The target is histidinol-phosphate transaminase, an enzyme of histidine biosynthesis, and the sequence used here may be a single domain of it.

Target sequence: MQVKDALVGERRRLMAALADVPYLEPYPSHANFILCKVQGRDAKGVKDALANKGIMVRHYAKKELSGFIRISVGKPEHTDALLEALHSI

The site spans the end of a helix (Met15 to Asp20), the loop after it (Val21 to Tyr23) and a short strand (Leu24 to Pro26). A second loop (Gln39 to Asp42) and the chain's end (His87 to Ile89) complete the surface.

The binder is a nanobody, numbered sequentially along its chain, and it starts as: QVQLVESGGGLVQAGGSLRLSCAASGSISSIRFMGWYRQAPGKQRDFLAVIKEDGSTEYADSVKGRFTISRDNAKNTAYLQMNSLKVEDTAVYYCAAKLSAYPSKTYWGQGTQVTVSS

Structure prediction before any mutation:
């Protein structure tokens, strides 16, 4: 099994799980990250709340992207921690 | 193709209770989850509660123990029972839903005003 195949598998798992987060609209991705539109909450506020729990995601101040966060695809344990945080904030 | 209509908002005294309803209509597949949010003036919209198709629920810490979400799958309706209301619960309350057929798309209602007086 190549490293590429493991990353694709974790990306698919993360994508499916993000669809269960009420305030996120994840976009399909072939990269090492998933772009999510933040709906019904302030995107920077979500980033800050996650950071307070030790979870880092990217937020862009640019007008066109200010409603989004970017979530990197990482190790399975990092995905689990991210998802726990997303469901607690 | 999907519309969410909130109802049940209004004016209530602190310590009181209110029940919000959110009815989904239109071209509806099964509803993956329904949820409630609120937005006070000058503040960001905050997550409150979600109920999933299997009946499991999640609540924001700020409302745990005071608010209860439920759903009637036959009516495609979610309810938010709000007890022990405080002035700081004053906000516009929004319903949200995701359908099983389009799980990344979120549908939003128009909002209903809840005002809690001291």
């Amino acid at each position: 099994m190549q490293v590429k195949d493991a990353l694709v598998g974790e990306r698919r798992r993360l994508m499916a799980a993000l669809a269960d987060v009420p305030y996120l609209e994840p976009y399909p991705s072939h990269a090492n990250f998933i772009l999510c539109k933040v709906q019904g909450r302030d995107a920077k506020g979500v980033k800050d709340a996650l950071a307070n729990k030790g979870i880092m995601v990217r937020h862009y101040a640019k007008k066109e992207l200010s409603g989004f966060i970017r979530i990197s695809v990482g190790k399975p344990e990092h995905t689990d921690a991210l998802l726990e945080a997303l469901h607690s904030i | 193709q999907v519309q969410l209509v909130e109802s049940g908002g209004g004016l209530v005294q602190a310590g009181g209770s209110l029940r919000l309803s959110c009815a989904a209509s239109g071209s509806i597949s099964s509803i993956r989850f329904m949820g409630w949010y609120r937005q006070a003036p000058g503040k960001q919209r905050d997550f409150l509660a979600v109920i999933k198709e299997d009946g499991s629920t999640e609540y924001a810490d700020s409302v745990k123990g005071r608010f209860t979400i439920s759903r009637d799958n036959a009516k495609n309706t979610a309810y938010l029972q709000m007890n022990s209301l405080k002035v700081e619960d004053t906000a516009v309350y929004y319903c949200a839903a995701k359908l099983s057929a389009y799980p990344s798309k979120t549908y939003w209602g128009q909002g209903t005003q809840v005002t809690v007086s001291s």

All structures and binding outcomes here are computed, and none has been measured. Each variant is compared with the working design, the best found so far. At first that is the starting nanobody, which the prediction cannot place reliably on the target.

The first variant, Lys98Phe + Thr106Val, makes the modelled interaction weaker. Both swaps trade polar side chains in the binder's CDR3 for hydrophobic ones. With no dependable pose before or after, contacts cannot explain the decline.

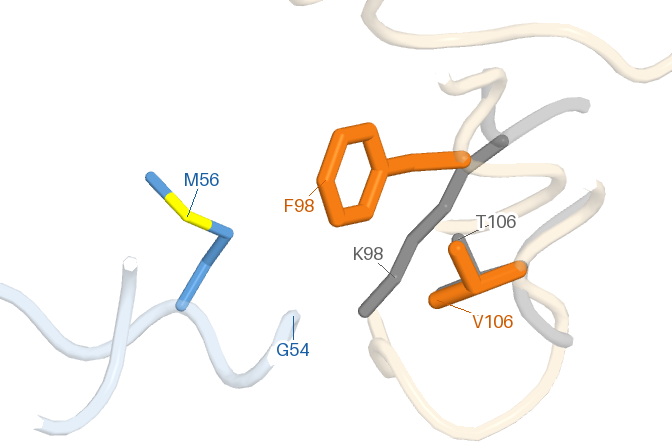
Lys98Phe + Thr106Val near target Gly54 and Met56, with the old binder overlaid on the new pose, old side chains gray, new ones orange and target residues blue. Dashes in these pictures mark polar contacts in a single prediction; only those that persist from model to model count as bonds in the text.

Phe33Ile + Lys52Leu is expected to reduce affinity. It removes an aromatic ring from CDR1 and a positive charge from CDR2, and the binder's placement remains uncertain.

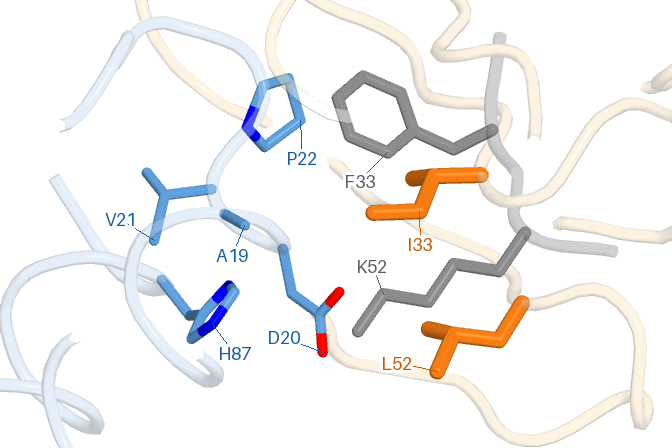
Phe33Ile + Lys52Leu beside target Asp20, Pro22 and His87.

With Lys52Met + Pro103Gly + Ser104Arg, predicted binding weakens. Glycine should loosen CDR3 while arginine adds bulk and charge, but no convincing complex forms.

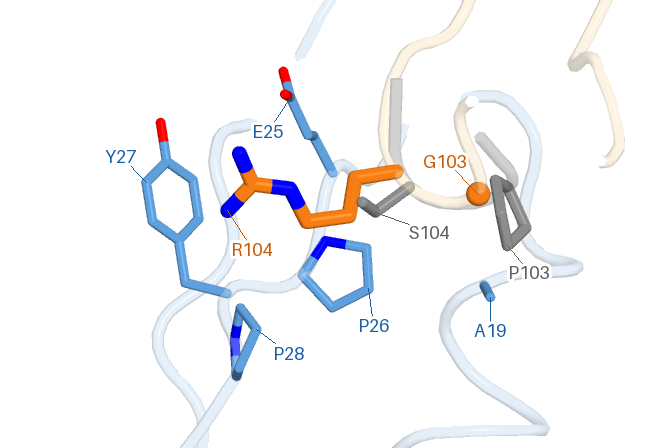
Ser104Arg + Pro103Gly near target Ala19, Glu25 and Pro26.

Val50Tyr + Glu58Gln + Pro103Val leaves predicted affinity about the same. Adding a ring and removing a negative charge in CDR2, while replacing the CDR3 proline, does not settle the binder. The working design stays as it is.

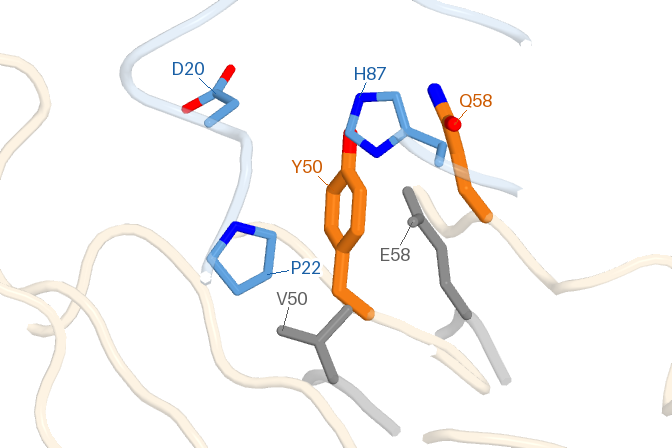
Val50Tyr + Glu58Gln near target Asp20, Pro22 and His87.

Arg32Leu + Val50Leu gives a weaker modelled interaction. CDR1 loses a charge and CDR2 gains a little bulk, again without reliable contacts to interpret.

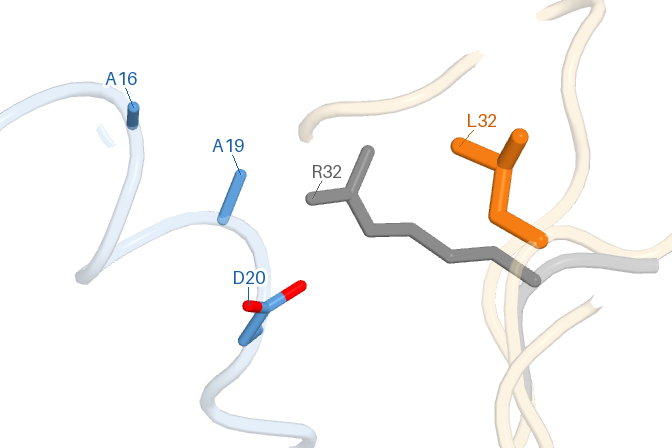
Arg32Leu beside target Ala16, Ala19 and Asp20.

For Phe33Ile + Lys52Gln + Ser104Arg, expected affinity falls. This variant alters all three CDRs, and its position on the target is still unresolved.

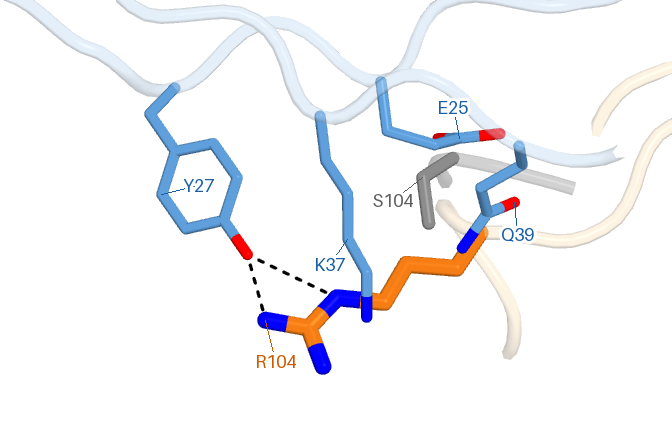
Ser104Arg near target Glu25, Tyr27, Lys37 and Gln39, with the old binder overlaid on the new pose.

Lys52Leu alone weakens the modelled interaction. Here the loss belongs to one swap, although without a trustworthy pose its structural cause is unknown.

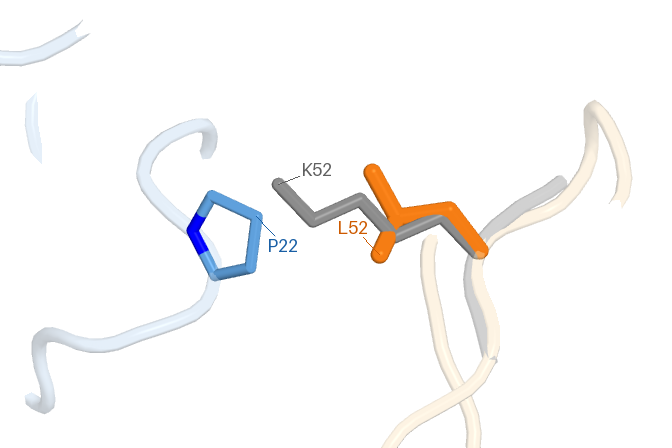
Lys52Leu near target Pro22, with the old binder overlaid on the new pose.

Phe33Val + Glu58Asn is expected to enhance affinity greatly, and it becomes the working design. The nanobody now has a well-defined place on the target. Its Val33, in CDR1, rests against target Asp20 and Pro22, while its Asn58, in CDR2, meets target His87.

A compact valine may let CDR1 approach the loop more closely than phenylalanine could, and losing the glutamate may ease repulsion from a surface bearing Asp20. Neither swap is tested alone, so the credit is shared. Isoleucine at 33 brought no such gain, but it came with different partners.

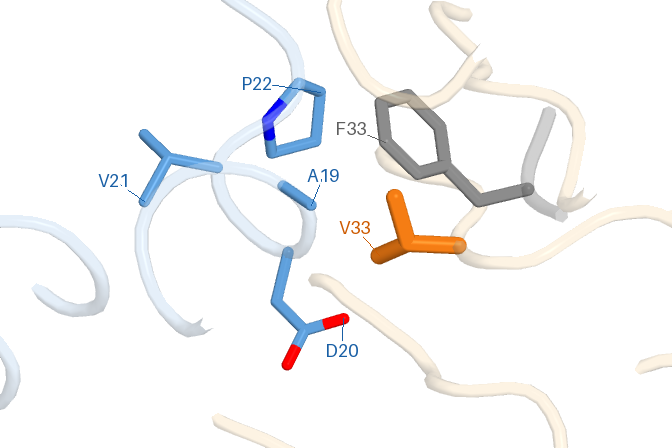
Phe33Val against the target stretch from Ala19 to Pro22.

Gly35Arg + Lys98Arg + Ser104Met makes the modelled interaction much weaker, and the defined pose is lost. In the working design, binder Lys98 hydrogen-bonds to the backbone of target Leu18, Val21 and Leu24 and lies against Ala19 and Pro22. Backbone carbonyls at a helix end can cradle a lysine's small charged tip, and arginine's broad, flat group may not fit there. The other swaps could also be responsible: both enlarge small residues, Gly35 having no consistent contact and Ser104 only grazing target Glu25 and Pro26.

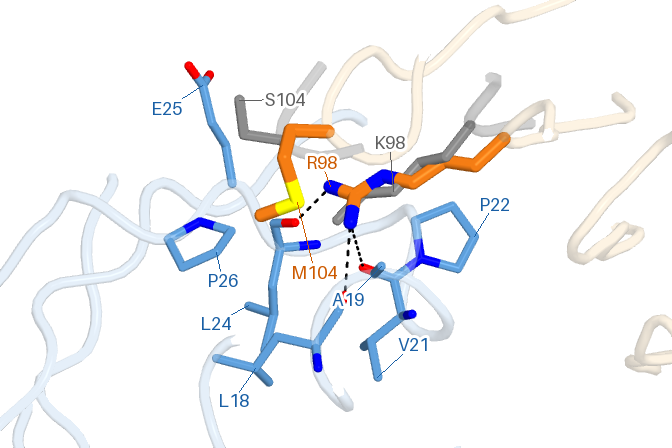
Lys98Arg + Ser104Met with target Leu18, Val21, Leu24, Glu25 and Pro26.

With Lys52Leu + Asn58Ala + Ser104Tyr, the modelled interaction gets stronger, and all three swaps are carried forward. Binder Tyr104 reaches where serine did not, hydrogen-bonding to the backbone of target Met15 and packing against Met15, Ala19 and Pro26. A ring tipped with a hydroxyl suits such a nonpolar patch with a backbone partner at its edge.

There are costs. Binder Leu52 still touches target Asp20 but gives up the lysine's salt bridge, and Ala58 only brushes target His87, which binder Val50 now contacts. Binder Arg32 loses a hydrogen bond to the backbone of target Ala16, and Trp108 loses contact with target Tyr23. The tyrosine is a plausible source of the gain, though it is not isolated. Lys52Leu, unfavorable alone in the starting design, may simply be tolerated here.

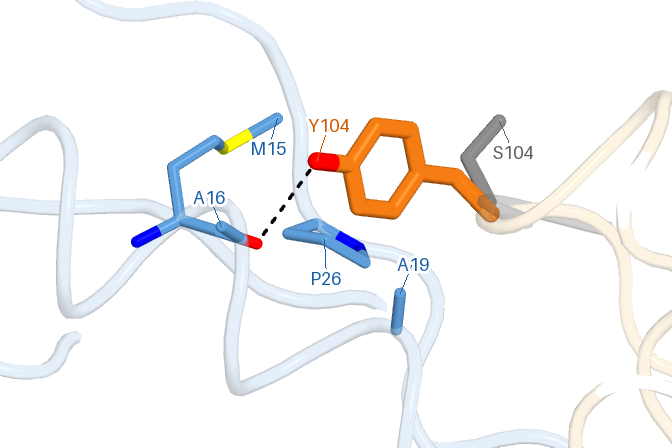
Ser104Tyr with target Met15, Ala16, Ala19 and Pro26.

Val33Pro + Thr106Tyr is expected to reduce affinity sharply, leaving no reliable pose. Binder Val33 had been packing against target Asp20 and Pro22, and proline could distort the backbone there. Binder Thr106 had been hydrogen-bonding to the backbone of target Pro22, bonding through its own backbone to Glu25, and touching Glu25 and Gln39. Tyrosine may be too large for so close an approach.

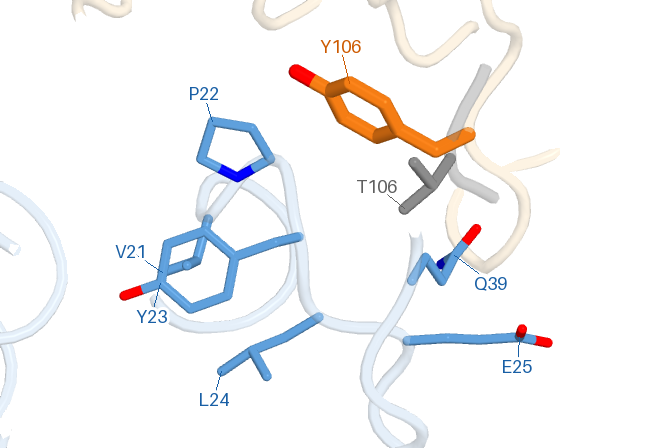
Thr106Tyr beside target Pro22, Tyr23, Leu24, Glu25 and Gln39.

Predicted binding drops steeply with Arg32Leu + Val50Ile + Ala96Pro, and the binder's placement becomes uncertain. Leucine cannot keep the salt bridge from binder Arg32 to target Asp20. Isoleucine adds bulk where Val50 met target Pro22 and His87, and proline may disrupt the base of CDR3, where Ala96 lightly touched Pro22. Any of these could contribute.

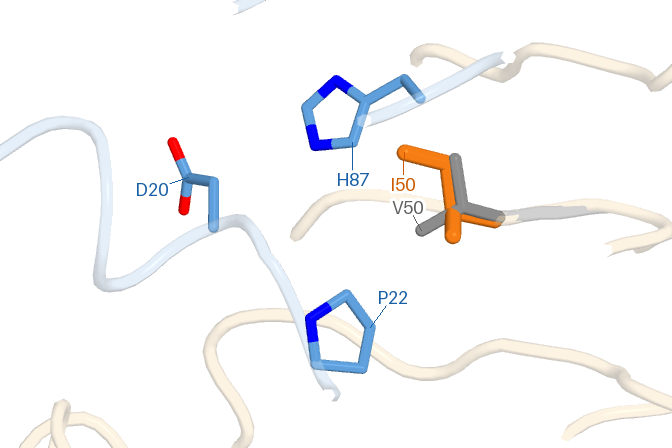
Val50Ile near target Asp20, Pro22 and His87, with the variant overlaid on the earlier pose.

Under Val33Tyr + Gly35Leu + Thr106Ser, the modelled interaction gets far weaker and no stable placement is found. Binder Val33 packed against target Pro22 and Gly35 just reached it, so enlarging both probably crowds that proline. Serine at 106 keeps the hydroxyl but drops a methyl group, which may cost packing near target Glu25 and Gln39.

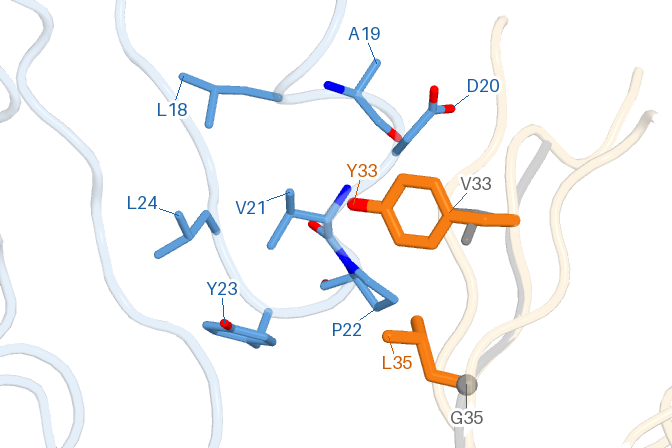
Val33Tyr + Gly35Leu facing target Leu18 to Leu24, with the variant overlaid on the earlier pose.

Gly35Asp + Pro103Leu is expected to lower affinity greatly, again leaving the complex ill defined. Binder Gly35 only skimmed target Pro22, as Pro103 did target Ala19, so lost contacts explain little. Aspartate may bury a charge where there is little room, or the proline may be needed to shape CDR3.

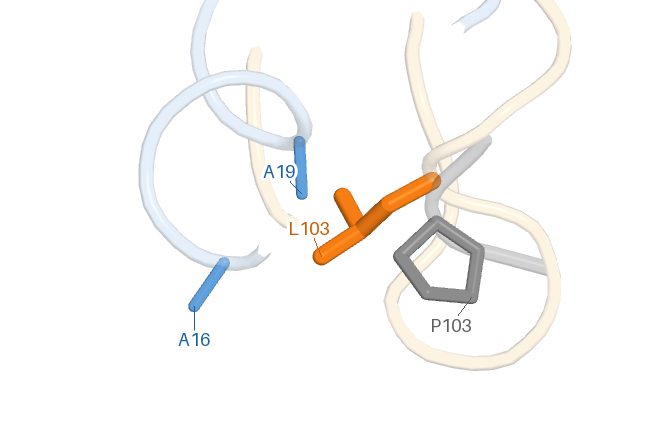
Pro103Leu near target Ala16 and Ala19, with the variant overlaid on the earlier pose.

Thr106Val alone strengthens the modelled interaction and joins the working design. Valine has nearly threonine's shape, with a methyl in place of the hydroxyl. The hydrogen bond to target Pro22 goes, but binder Val106 keeps its backbone bond to target Glu25 and now packs against Pro22, Tyr23 and Leu24 as well as Glu25 and Gln39. Binder Ala96 also settles against Pro22, while Val50 and Leu52 lose their contacts.

Broader nonpolar packing appears to outweigh those losses. The same swap was part of the weaker first variant, but there it accompanied Lys98Phe in a binder with no settled pose.

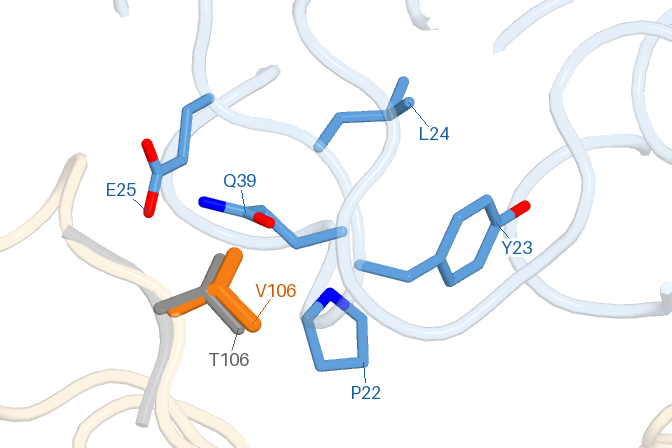
Thr106Val with target Pro22, Tyr23, Leu24, Glu25 and Gln39.

Arg32Leu alone is expected to reduce affinity, so the arginine stays. Leucine still touches target Ala19 but cannot form the salt bridge with Asp20, and binder Val106 loses its backbone bond and packing with target Glu25. Contacts gained by binder Val50, Leu52 and Tyr104, with target Pro22, Asp20 and Leu18 respectively, do not compensate. The charge pair probably helps hold the binder in register.

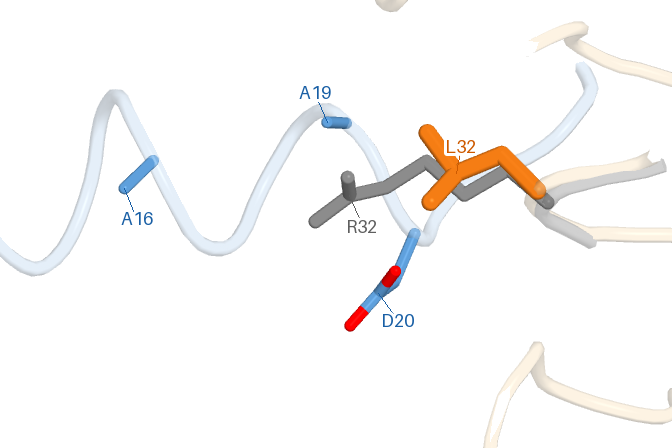
Arg32Leu beside target Ala16, Ala19 and Asp20.

The best design overall carries Phe33Val + Lys52Leu + Glu58Ala + Ser104Tyr + Thr106Val. Its interface is confidently modelled, and it is predicted to bind far more strongly than the starting nanobody.

Final sequence: QVQLVESGGGLVQAGGSLRLSCAASGSISSIRVMGWYRQAPGKQRDFLAVILEDGSTAYADSVKGRFTISRDNAKNTAYLQMNSLKVEDTAVYYCAAKLSAYPYKVYWGQGTQVTVSS

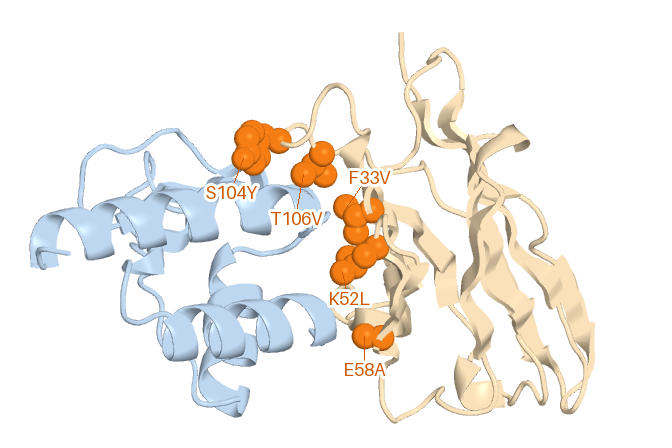
The final complex, with the target pale blue, the binder pale orange and side chains that differ from the start as orange spheres.

For this target, the predictions favor a binder that fits closely around Pro22 and satisfies the exposed backbone nearby. In CDR3, that means lysine at 98 to bond with the backbone of target Leu18, Val21 and Leu24, tyrosine at 104 to cover Met15, Ala19 and Pro26, and valine at 106 to lie along Pro22 to Glu25. In CDR1, they favor arginine at 32 opposite target Asp20 and a compact valine at 33. Small residues at 35 and 96 appear to leave room for the target's proline.

The unchanged framework carries the rest of the modelled interface. Binder Tyr37 packs against target Tyr23 and Arg41, Arg45 and Trp108 hydrogen-bond and pack along the loop from Gln39 to Arg41, and Phe47 covers His87 to Ile89. The swaps at 52 and 58 make no steady contact in the final model, so their own value is uncertain.

The predictions argue most directly against trading the arginine at 32 for leucine. They also disfavor replacing Lys98, adding bulk at 33, 35 or 106, and placing proline at 33 or 96, though these warnings come from combined swaps and are less certain.